# Side-chain replacements in an antibody against ribonuclease Sa

Target, bacterial guanyl-specific ribonuclease Sa: MRRAVQARWWLFIGLLLCLPPFAQARSHHSHVADAGPAISVADLPPEARTTWRLIRHGGDFPYRRDGVVFGNYEHVLPQRPRGYYHEYTVKTPGARDRGARRIVCGVVPECYYTDNHYRTFRRIEE

Starting antibody Fv: VH: EVQLVESGGGLVQPGGSLRLSCAASEFSVSNYAMSWVRQAPGKGLEWVSVITERGLTVYADSVKGRFTISRDNSKNTLYLQMNSLRAEDTGVYYCARIDDEVLDYWGQGTLVTVSS VL: DIQMTQSPSSLSASVGDRVTITCQASQDIEKSLNWYQQKPGKAPKLLIFDASSLETGVPSRFSASGSGTDFTFTISSLQPEDIATYYCHQGYDLIHTFGQGTRLEIK

Modelled complex:
């Protein structure tokens, strides 16, 4: 009990300290709190466009971990209940594993592209 | 293929210090959450520490204040600095990569023995 | 910390037997539970993620189920190469925890 409570307390404090400044009250009808500048579908790498199409059409994903929950533990994306975000692999040419490229989606079309394994994101827009 | 290779284990007296290294290949340690997990002889796995993709560090209560996780991106290496070592710190230390809540790649471990 | 209680601590079974291991979390962890196999002298290896999904290359005799607090891991027909210690693991929060392990032996 004592060790578990202290460890969880530090974890929660760390998470609170990592909250983006966007937690301040913003009344914006046209803004979504996102991690960075947008990227158009046309400007995505070809492999990311392929994953984007699979997400939109509900196709078969090539990696077994595609579609699992993305926890957003570092609050880089807008805060949502756990289970809201799902991650999908974007093929990295030449990689033997999943690589570091992902698309993370909440409710389609709300999706974000990362090429560095969730450290930074760009919102995908058509 | 992704590989993780630990080194720096050895015999050390109680109160001593030791730095473990984990050299990674085929991925950048700066882009992944990374963890240390230890196993005392004949015992189960015990999580020790994590460093997240953006550099947040978290520790088990049993090591907090004594151990420091870090990484050096230019050497693609994860570290565990262990200070004020105790007999109960004896065990095999694994480094592991975290991908989507799983420890998907593990090293083969390095043995740390804390004994007089 | 989320406590993971794994049962039994050890188990002996014959080749061909069905083996069942359980894991209970001290709080609701949804499906954030994984299973690892550790053969003697080796590092642990991921078998099952997201409570029930098999990792690439894992034989179909391995399966798992559960959500919330109660999870089950099954080997449908035990093989000699399945001698190992099995661990459940939660990745629900940043502090990870493992069950205490189940040592599996062949009679």
């Amino acid at each position: 009990m004592r060790r578990a409570v202290q460890a969880r307390w530090w974890l929660f404090i760390g998470l609170l300290l990592c909250l983006p400044p966007f937690a301040q009250a913003r009344s914006h009808h046209s803004h979504v709190a996102d991690a960075g500048p947008a990227i158009s579908v046309a400007d995505l790498p070809p492999e990311a466009r392929t994953t984007w199409r699979l997400i939109r059409h509900g196709g078969d994903f090539p990696y077994r971990r595609d579609g699992v929950v993305f926890g957003n533990y570092e609050h880089v994306l807008p805060q949502r209940p756990r289970g809201y975000y799902h991650e999908y692999t974007v093929k990295t040419p030449g990689a033997r594993d999943r690589g570091a490229r992902r698309i993370v989606c909440g409710v389609v079309p709300e999706c974000y592209y990362t090429d560095n394994h969730y450290r930074t994101f760009r919102r995908i827009e058509e | 293929e992704v590989q993780l290779v630990e080194s720096g284990g050895g015999l050390v007296q109680p109160g001593g210090s030791l730095r473990l290294s984990c050299a990674a290949s085929e991925f950048s340690v700066s882009n992944y959450a990374m963890s240390w997990v230890r196993q005392a002889p004949g015992k189960g796995l015990e999580w020790v520490s994590v460093i997240t993709e953006r550099g947040l560090t978290v520790y088990a209560d049993s090591v907090k204040g004594r151990f420091t996780i870090s990484r050096d991106n230019s050497k693609n290496t994860l570290y565990l600095q262990m200070n004020s070592l105790r007999a109960e710190d004896t065990g095999v230390y694994y480094c592991a990569r975290i991908d989507d809540e799983v420890l998907d790649y593990w090293g083969q471990g390095t043995l740390v023995t804390v004994s007089s | 910390d989320i406590q993971m209680t794994q049962s039994p601590s050890s188990l002996s079974a014959s080749v061909g037997d069905r083996v069942t291991i359980t894991c209970q979390a001290s709080q609701d962890i949804e499906k954030s539970l994984n299973w690892y196999q550790q053969k003697p002298g080796k590092a642990p290896k991921l078998l099952i993620f997201d409570a029930s999904s098999l990792e690439t290359g894992v034989p179909s005799r391995f399966s798992a189920s559960g959500s919330g607090t109660d999870f089950t891991f099954t080997i449908s027909s035990l093989q000699p190469e399945d001698i190992a210690t099995y661990y459940c693991h939660q990745g629900y929060d940043l502090i990870h925890t493992f069950g205490q392990g189940t040592r599996l032996e062949i009679k």

H: and L: mark the antibody's heavy and light chains, and target residues have no prefix. Numbering is sequential along each chain.

The site consists mostly of loops, with E87 and R102 on strands. It mixes arginines, including R65, R82, R98 and R119, with the rings of F70, Y73, H117 and Y118. All structures and binding effects here come from calculation, not experiment.

## H:S30R + L:Y92L

What do H:S30R + L:Y92L do to the starting design?

Prediction: The pair is helpful, and this mutant becomes the current lead. L:L92 still rests against R82 but loses a backbone hydrogen bond to Y73, while H:R30 brings positive charge near R119. Nearby, H:D100 leaves both the like-charged E87 and its salt-bridge partner R98. These contacts do not clearly explain the gain.

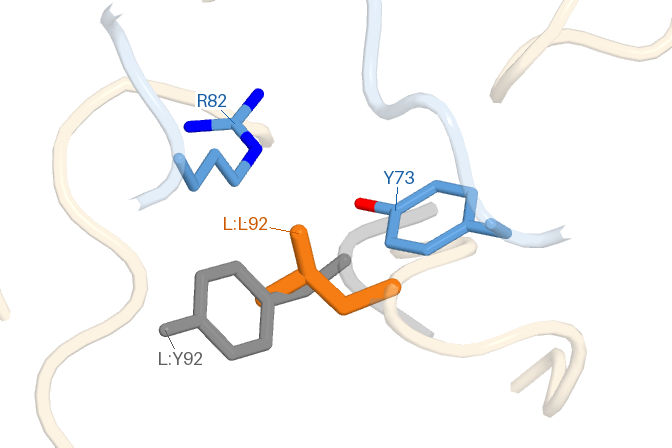
L:Y92L near Y73 and R82, with the old side chain gray, the new one orange and target residues blue. The close-ups each come from a single predicted structure, whose polar contacts are dashed; a bond that most other predictions lack is treated as absent in the text.

## H:D99N + L:T56W

How does the lead respond to H:D99N + L:T56W?

Prediction: Binding is much weaker, and the mutant cannot be placed reliably. H:D99 forms salt bridges with R65, R98 and R102, whereas L:T56 only grazes R64. Neutralizing the aspartate is the likelier cause, though the tryptophan may contribute.

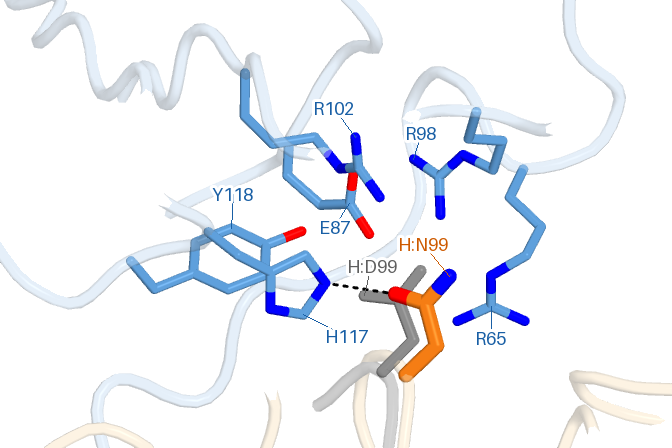
H:D99N among R65, R98, R102 and H117.

## H:R54D + L:D93F + L:L94A

What follows from H:R54D + L:D93F + L:L94A?

Prediction: The mutant scores far below the lead, with no dependable model of its complex. In the lead, H:R54 pairs with D34 and lies against E74 and V76, so an aspartate could be repelled. Alanine may also forfeit the packing of L:L94 on Y73, a ring L:D93 hardly reaches.

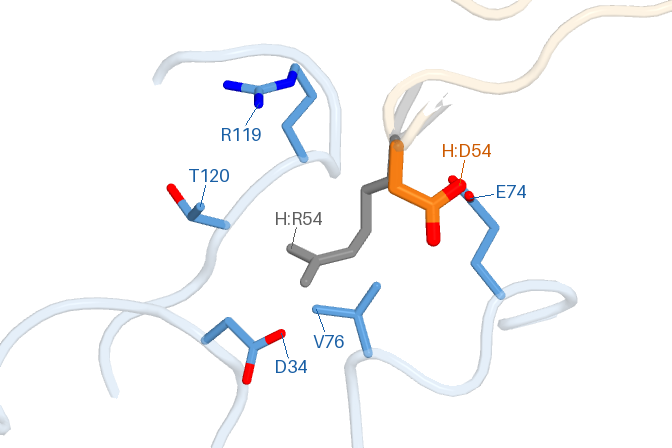
H:R54D laid onto the earlier pose, near D34, E74, V76 and R119.

## H:D100Y + H:E101W + L:S32D

How do H:D100Y + H:E101W + L:S32D fare?

Prediction: They are strongly disfavored. H:Y100 extends its packing beyond F70 to G71, Y73 and Y118, and L:D32 turns a hydrogen bond with R82 into a salt bridge. However, H:W101 loses the glutamate's bonds to R82 and Y73. The added contacts apparently cannot make up for lost polar ones.

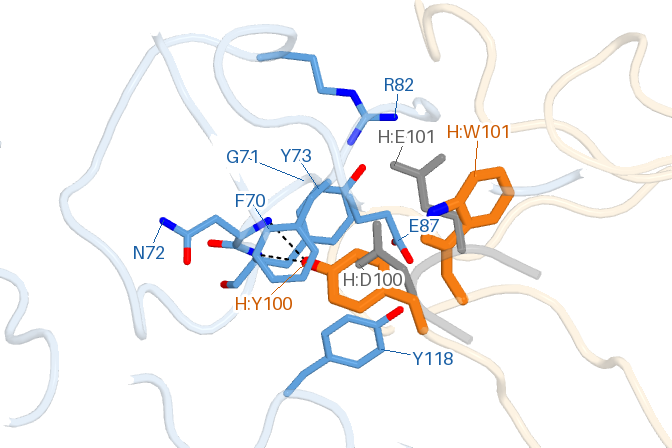
H:D100Y + H:E101W with F70, Y73, R82 and Y118.

## H:E101K + H:D104G

What happens when H:E101K + H:D104G replace acids in CDR-H3?

Prediction: The modelled interaction gets much weaker. Salt bridges from these positions to R82 and R65 disappear, H:K101 sits near the like-charged R65, and the antibody shifts. This suggests that the arginine-rich surface needs negative partners.

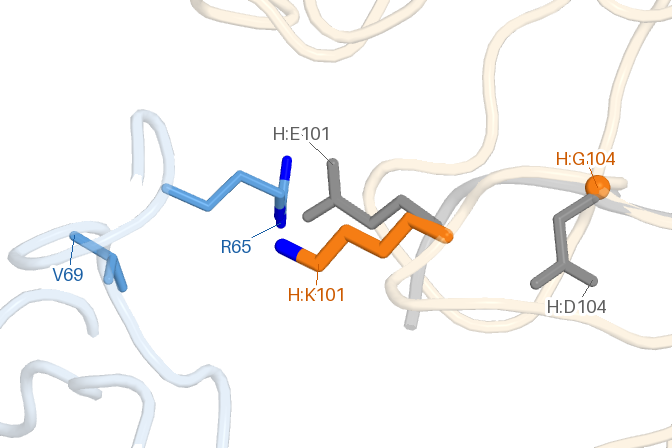
H:E101K + H:D104G near R65 and V69, with the old binder laid onto the new pose.

## H:N31D

What does H:N31D do alone?

Prediction: It is harmless but brings no clear gain, so the lead stays. Aspartate keeps the contact with N116 and adds a salt bridge to R119. The loss of a backbone hydrogen bond between H:E53 and R119 may offset this.

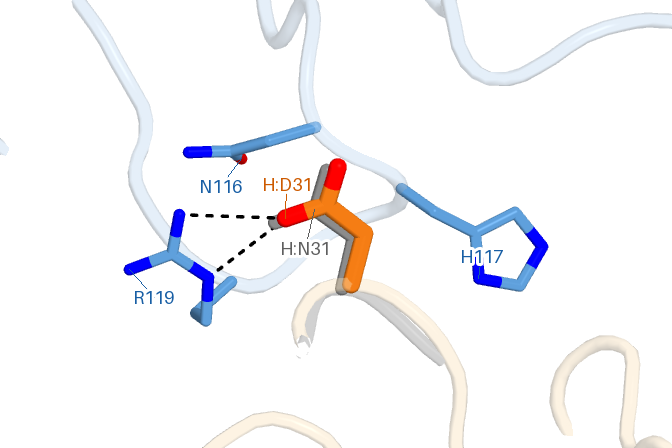
H:N31D beside N116, H117 and R119.

## L:F49Q + L:L94Y

Where do L:F49Q + L:L94Y leave the design?

Prediction: It scores below the lead. The framework residue L:F49 spans R64, R65 and V68, but glutamine touches only R65. L:Y94 meets E74 where leucine meets Y73, and the binding orientation changes. Reduced hydrophobic packing is a plausible cause.

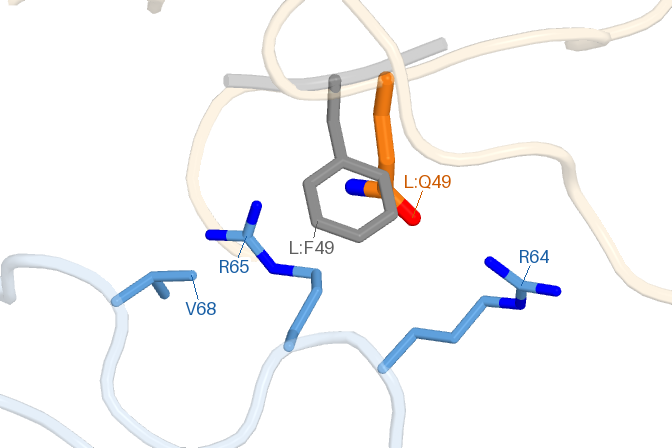
L:F49Q with R64, R65 and V68.

## H:N31S + H:E53L + L:D93L

What is the effect of H:N31S + H:E53L + L:D93L?

Prediction: The combination is very harmful. H:L53 removes a like-charge pairing with E74 but gives up the hydrogen bond to H117. H:S31 trades packing on N116 for a backbone bond to H117, and L:L93 settles against Y73. The antibody also moves, so the cause is hard to assign.

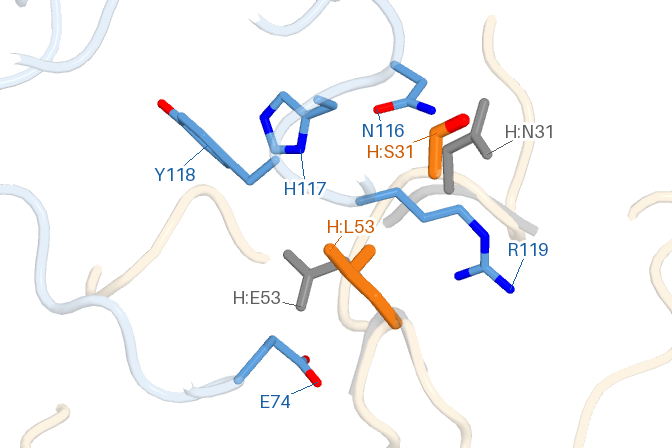
H:E53L + H:N31S near E74, N116, H117 and R119, with the old binder laid onto the new pose.

## H:Y32R + L:F49R + L:G91E

How does the calculation treat H:Y32R + L:F49R + L:G91E?

Prediction: It strongly disfavors them and finds no trustworthy bound arrangement. The lead's H:Y32 lies against A100 and H117, and L:F49 against R64, R65 and V68. Arginines in their place probably sacrifice packing and add repulsion. L:G91 only brushes Y73, leaving the glutamate's role unclear.

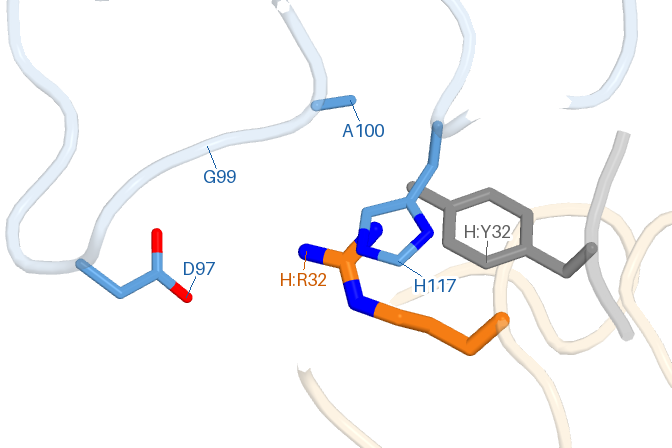
H:Y32R near D97, G99, A100 and H117.

## H:E101W

What does H:E101W do by itself?

Prediction: Binding is much weaker. Tryptophan contacts V69 and Y73 but loses the salt bridge to R82 and the hydrogen bond to Y73. Those polar bonds appear to matter more than bulk, and their loss could also explain the earlier triple mutant containing this replacement.

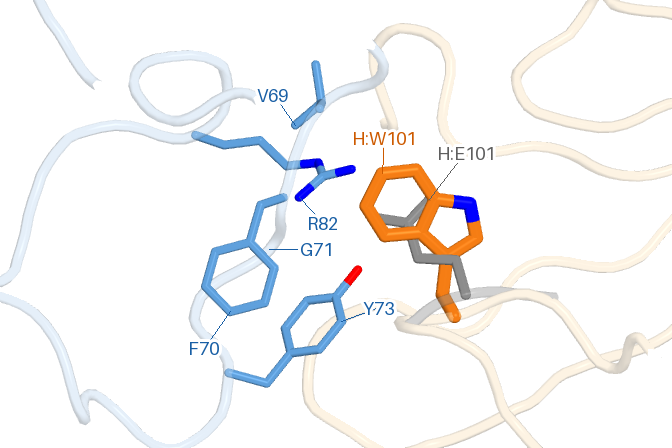
H:E101W with V69, Y73 and R82.

## H:D100N

How does H:D100N, which swaps an acid for an amide, compare with the lead?

Prediction: It scores above the lead and takes its place. Asparagine keeps the contact with F70 and the hydrogen bond to the G71 backbone, and adds one to the V69 backbone. An amide can donate hydrogen bonds as well as accept them, which may suit this stretch of main chain.

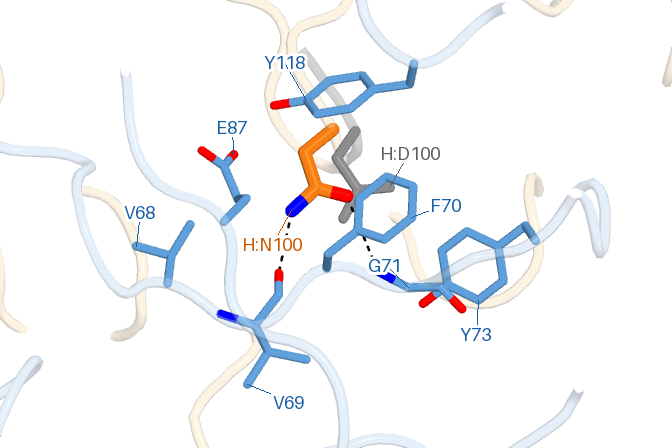
H:D100N beside V69, F70 and G71.

## H:E53Q + H:N100G + H:E101Q

What comes of H:E53Q + H:N100G + H:E101Q?

Prediction: The modelled interaction gets far weaker. H:Q53 still bonds to H117, but H:G100 loses the bonds to V69 and G71. H:Q101 leaves R82 and Y73 for the V69 backbone. The CDR-H3 losses seem the likeliest explanation.

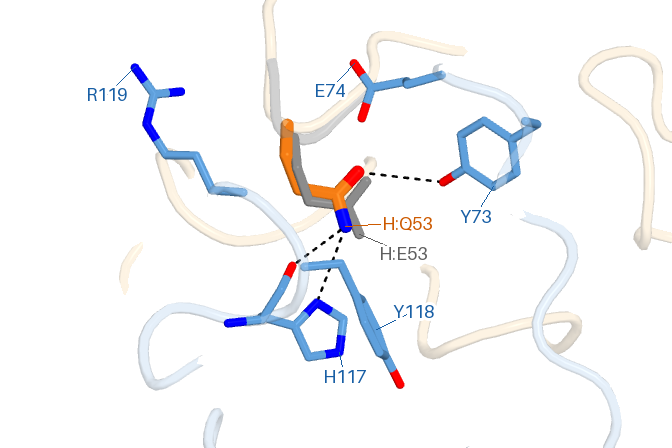
H:E53Q near E74, H117 and R119.

## H:N31D + H:Y32W + H:V58L

What do H:N31D + H:Y32W + H:V58L do together?

Prediction: They are favored, and the mutant becomes the current lead. H:D31 turns a hydrogen bond with R119 into a salt bridge. H:W32 keeps contact with A100 and H117, and lies against G99 instead of bonding to its backbone. Neither residue at H:58 makes steady target contact. Since H:N31D alone is neutral in an earlier lead, the larger ring may contribute, but no mutant isolates it.

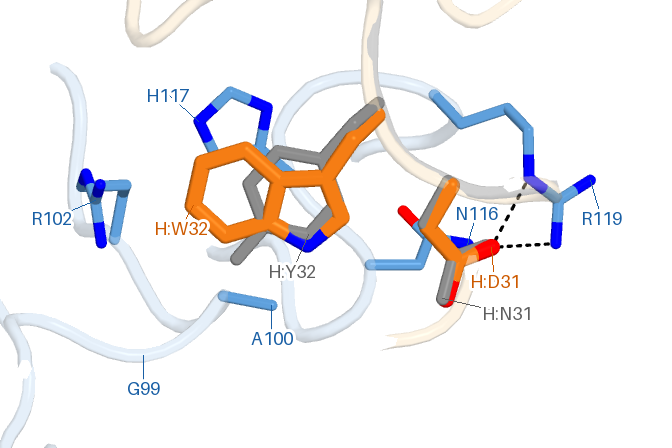
H:Y32W + H:N31D with G99, A100, N116, H117 and R119.

## H:I98L + L:E30Y + L:D93T

How do H:I98L + L:E30Y + L:D93T affect the lead?

Prediction: They are harmless, scoring about level with it, and are not kept. L:Y30 packs against R82 in place of a salt bridge, perhaps an even trade. H:L98 and L:T93, like their predecessors, only skim H117 and Y73 respectively.

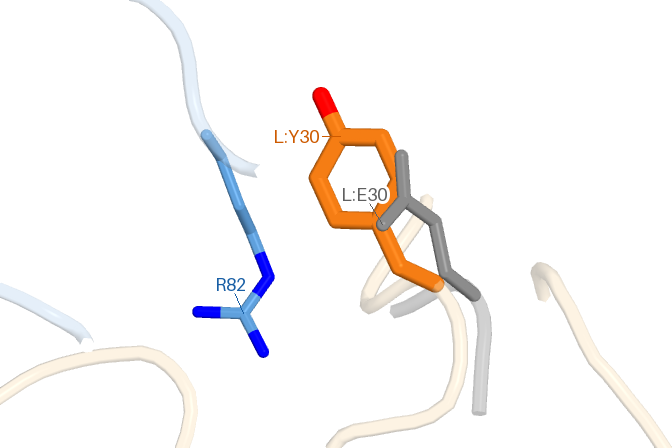
L:E30Y beside R82.

## What does this target want from a binder?

The best design overall carries H:S30R + H:N31D + H:Y32W + H:V58L + H:D100N + L:Y92L. Its predicted binding is much stronger than the starting design's, and its interface is modelled with confidence.

Final sequence: VH: EVQLVESGGGLVQPGGSLRLSCAASEFSVRDWAMSWVRQAPGKGLEWVSVITERGLTLYADSVKGRFTISRDNSKNTLYLQMNSLRAEDTGVYYCARIDNEVLDYWGQGTLVTVSS VL: DIQMTQSPSSLSASVGDRVTITCQASQDIEKSLNWYQQKPGKAPKLLIFDASSLETGVPSRFSASGSGTDFTFTISSLQPEDIATYYCHQGLDLIHTFGQGTRLEIK

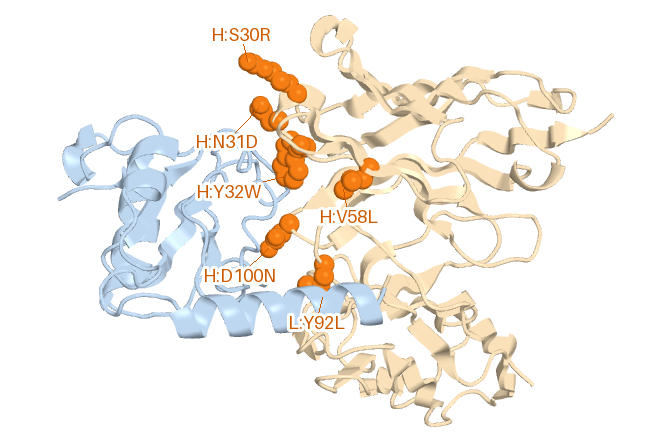
The final complex, with the target pale blue, the binder pale orange and side chains that differ from the start as orange spheres.

The predictions favor acids facing the target's arginines: H:D99 at R65, R98 and R102, H:E101 at R82, and H:D104 at R65. The evidence is cleanest for H:E101, the only one of these replaced alone. At H:100, which faces target backbone, neutral asparagine is preferred to aspartate.

Around this core, the favored designs have aromatic rings at H:32 and L:49, leucine at L:94 against Y73, and hydrogen bonds from H:E53 and H:R54 to H117, E74 and R119. These preferences rest on combined replacements and are less certain.

The calculations argue against removing the acids at H:99, H:101 and H:104, placing positive charge near R65, or trading the polar bonds of H:E101 for aromatic bulk.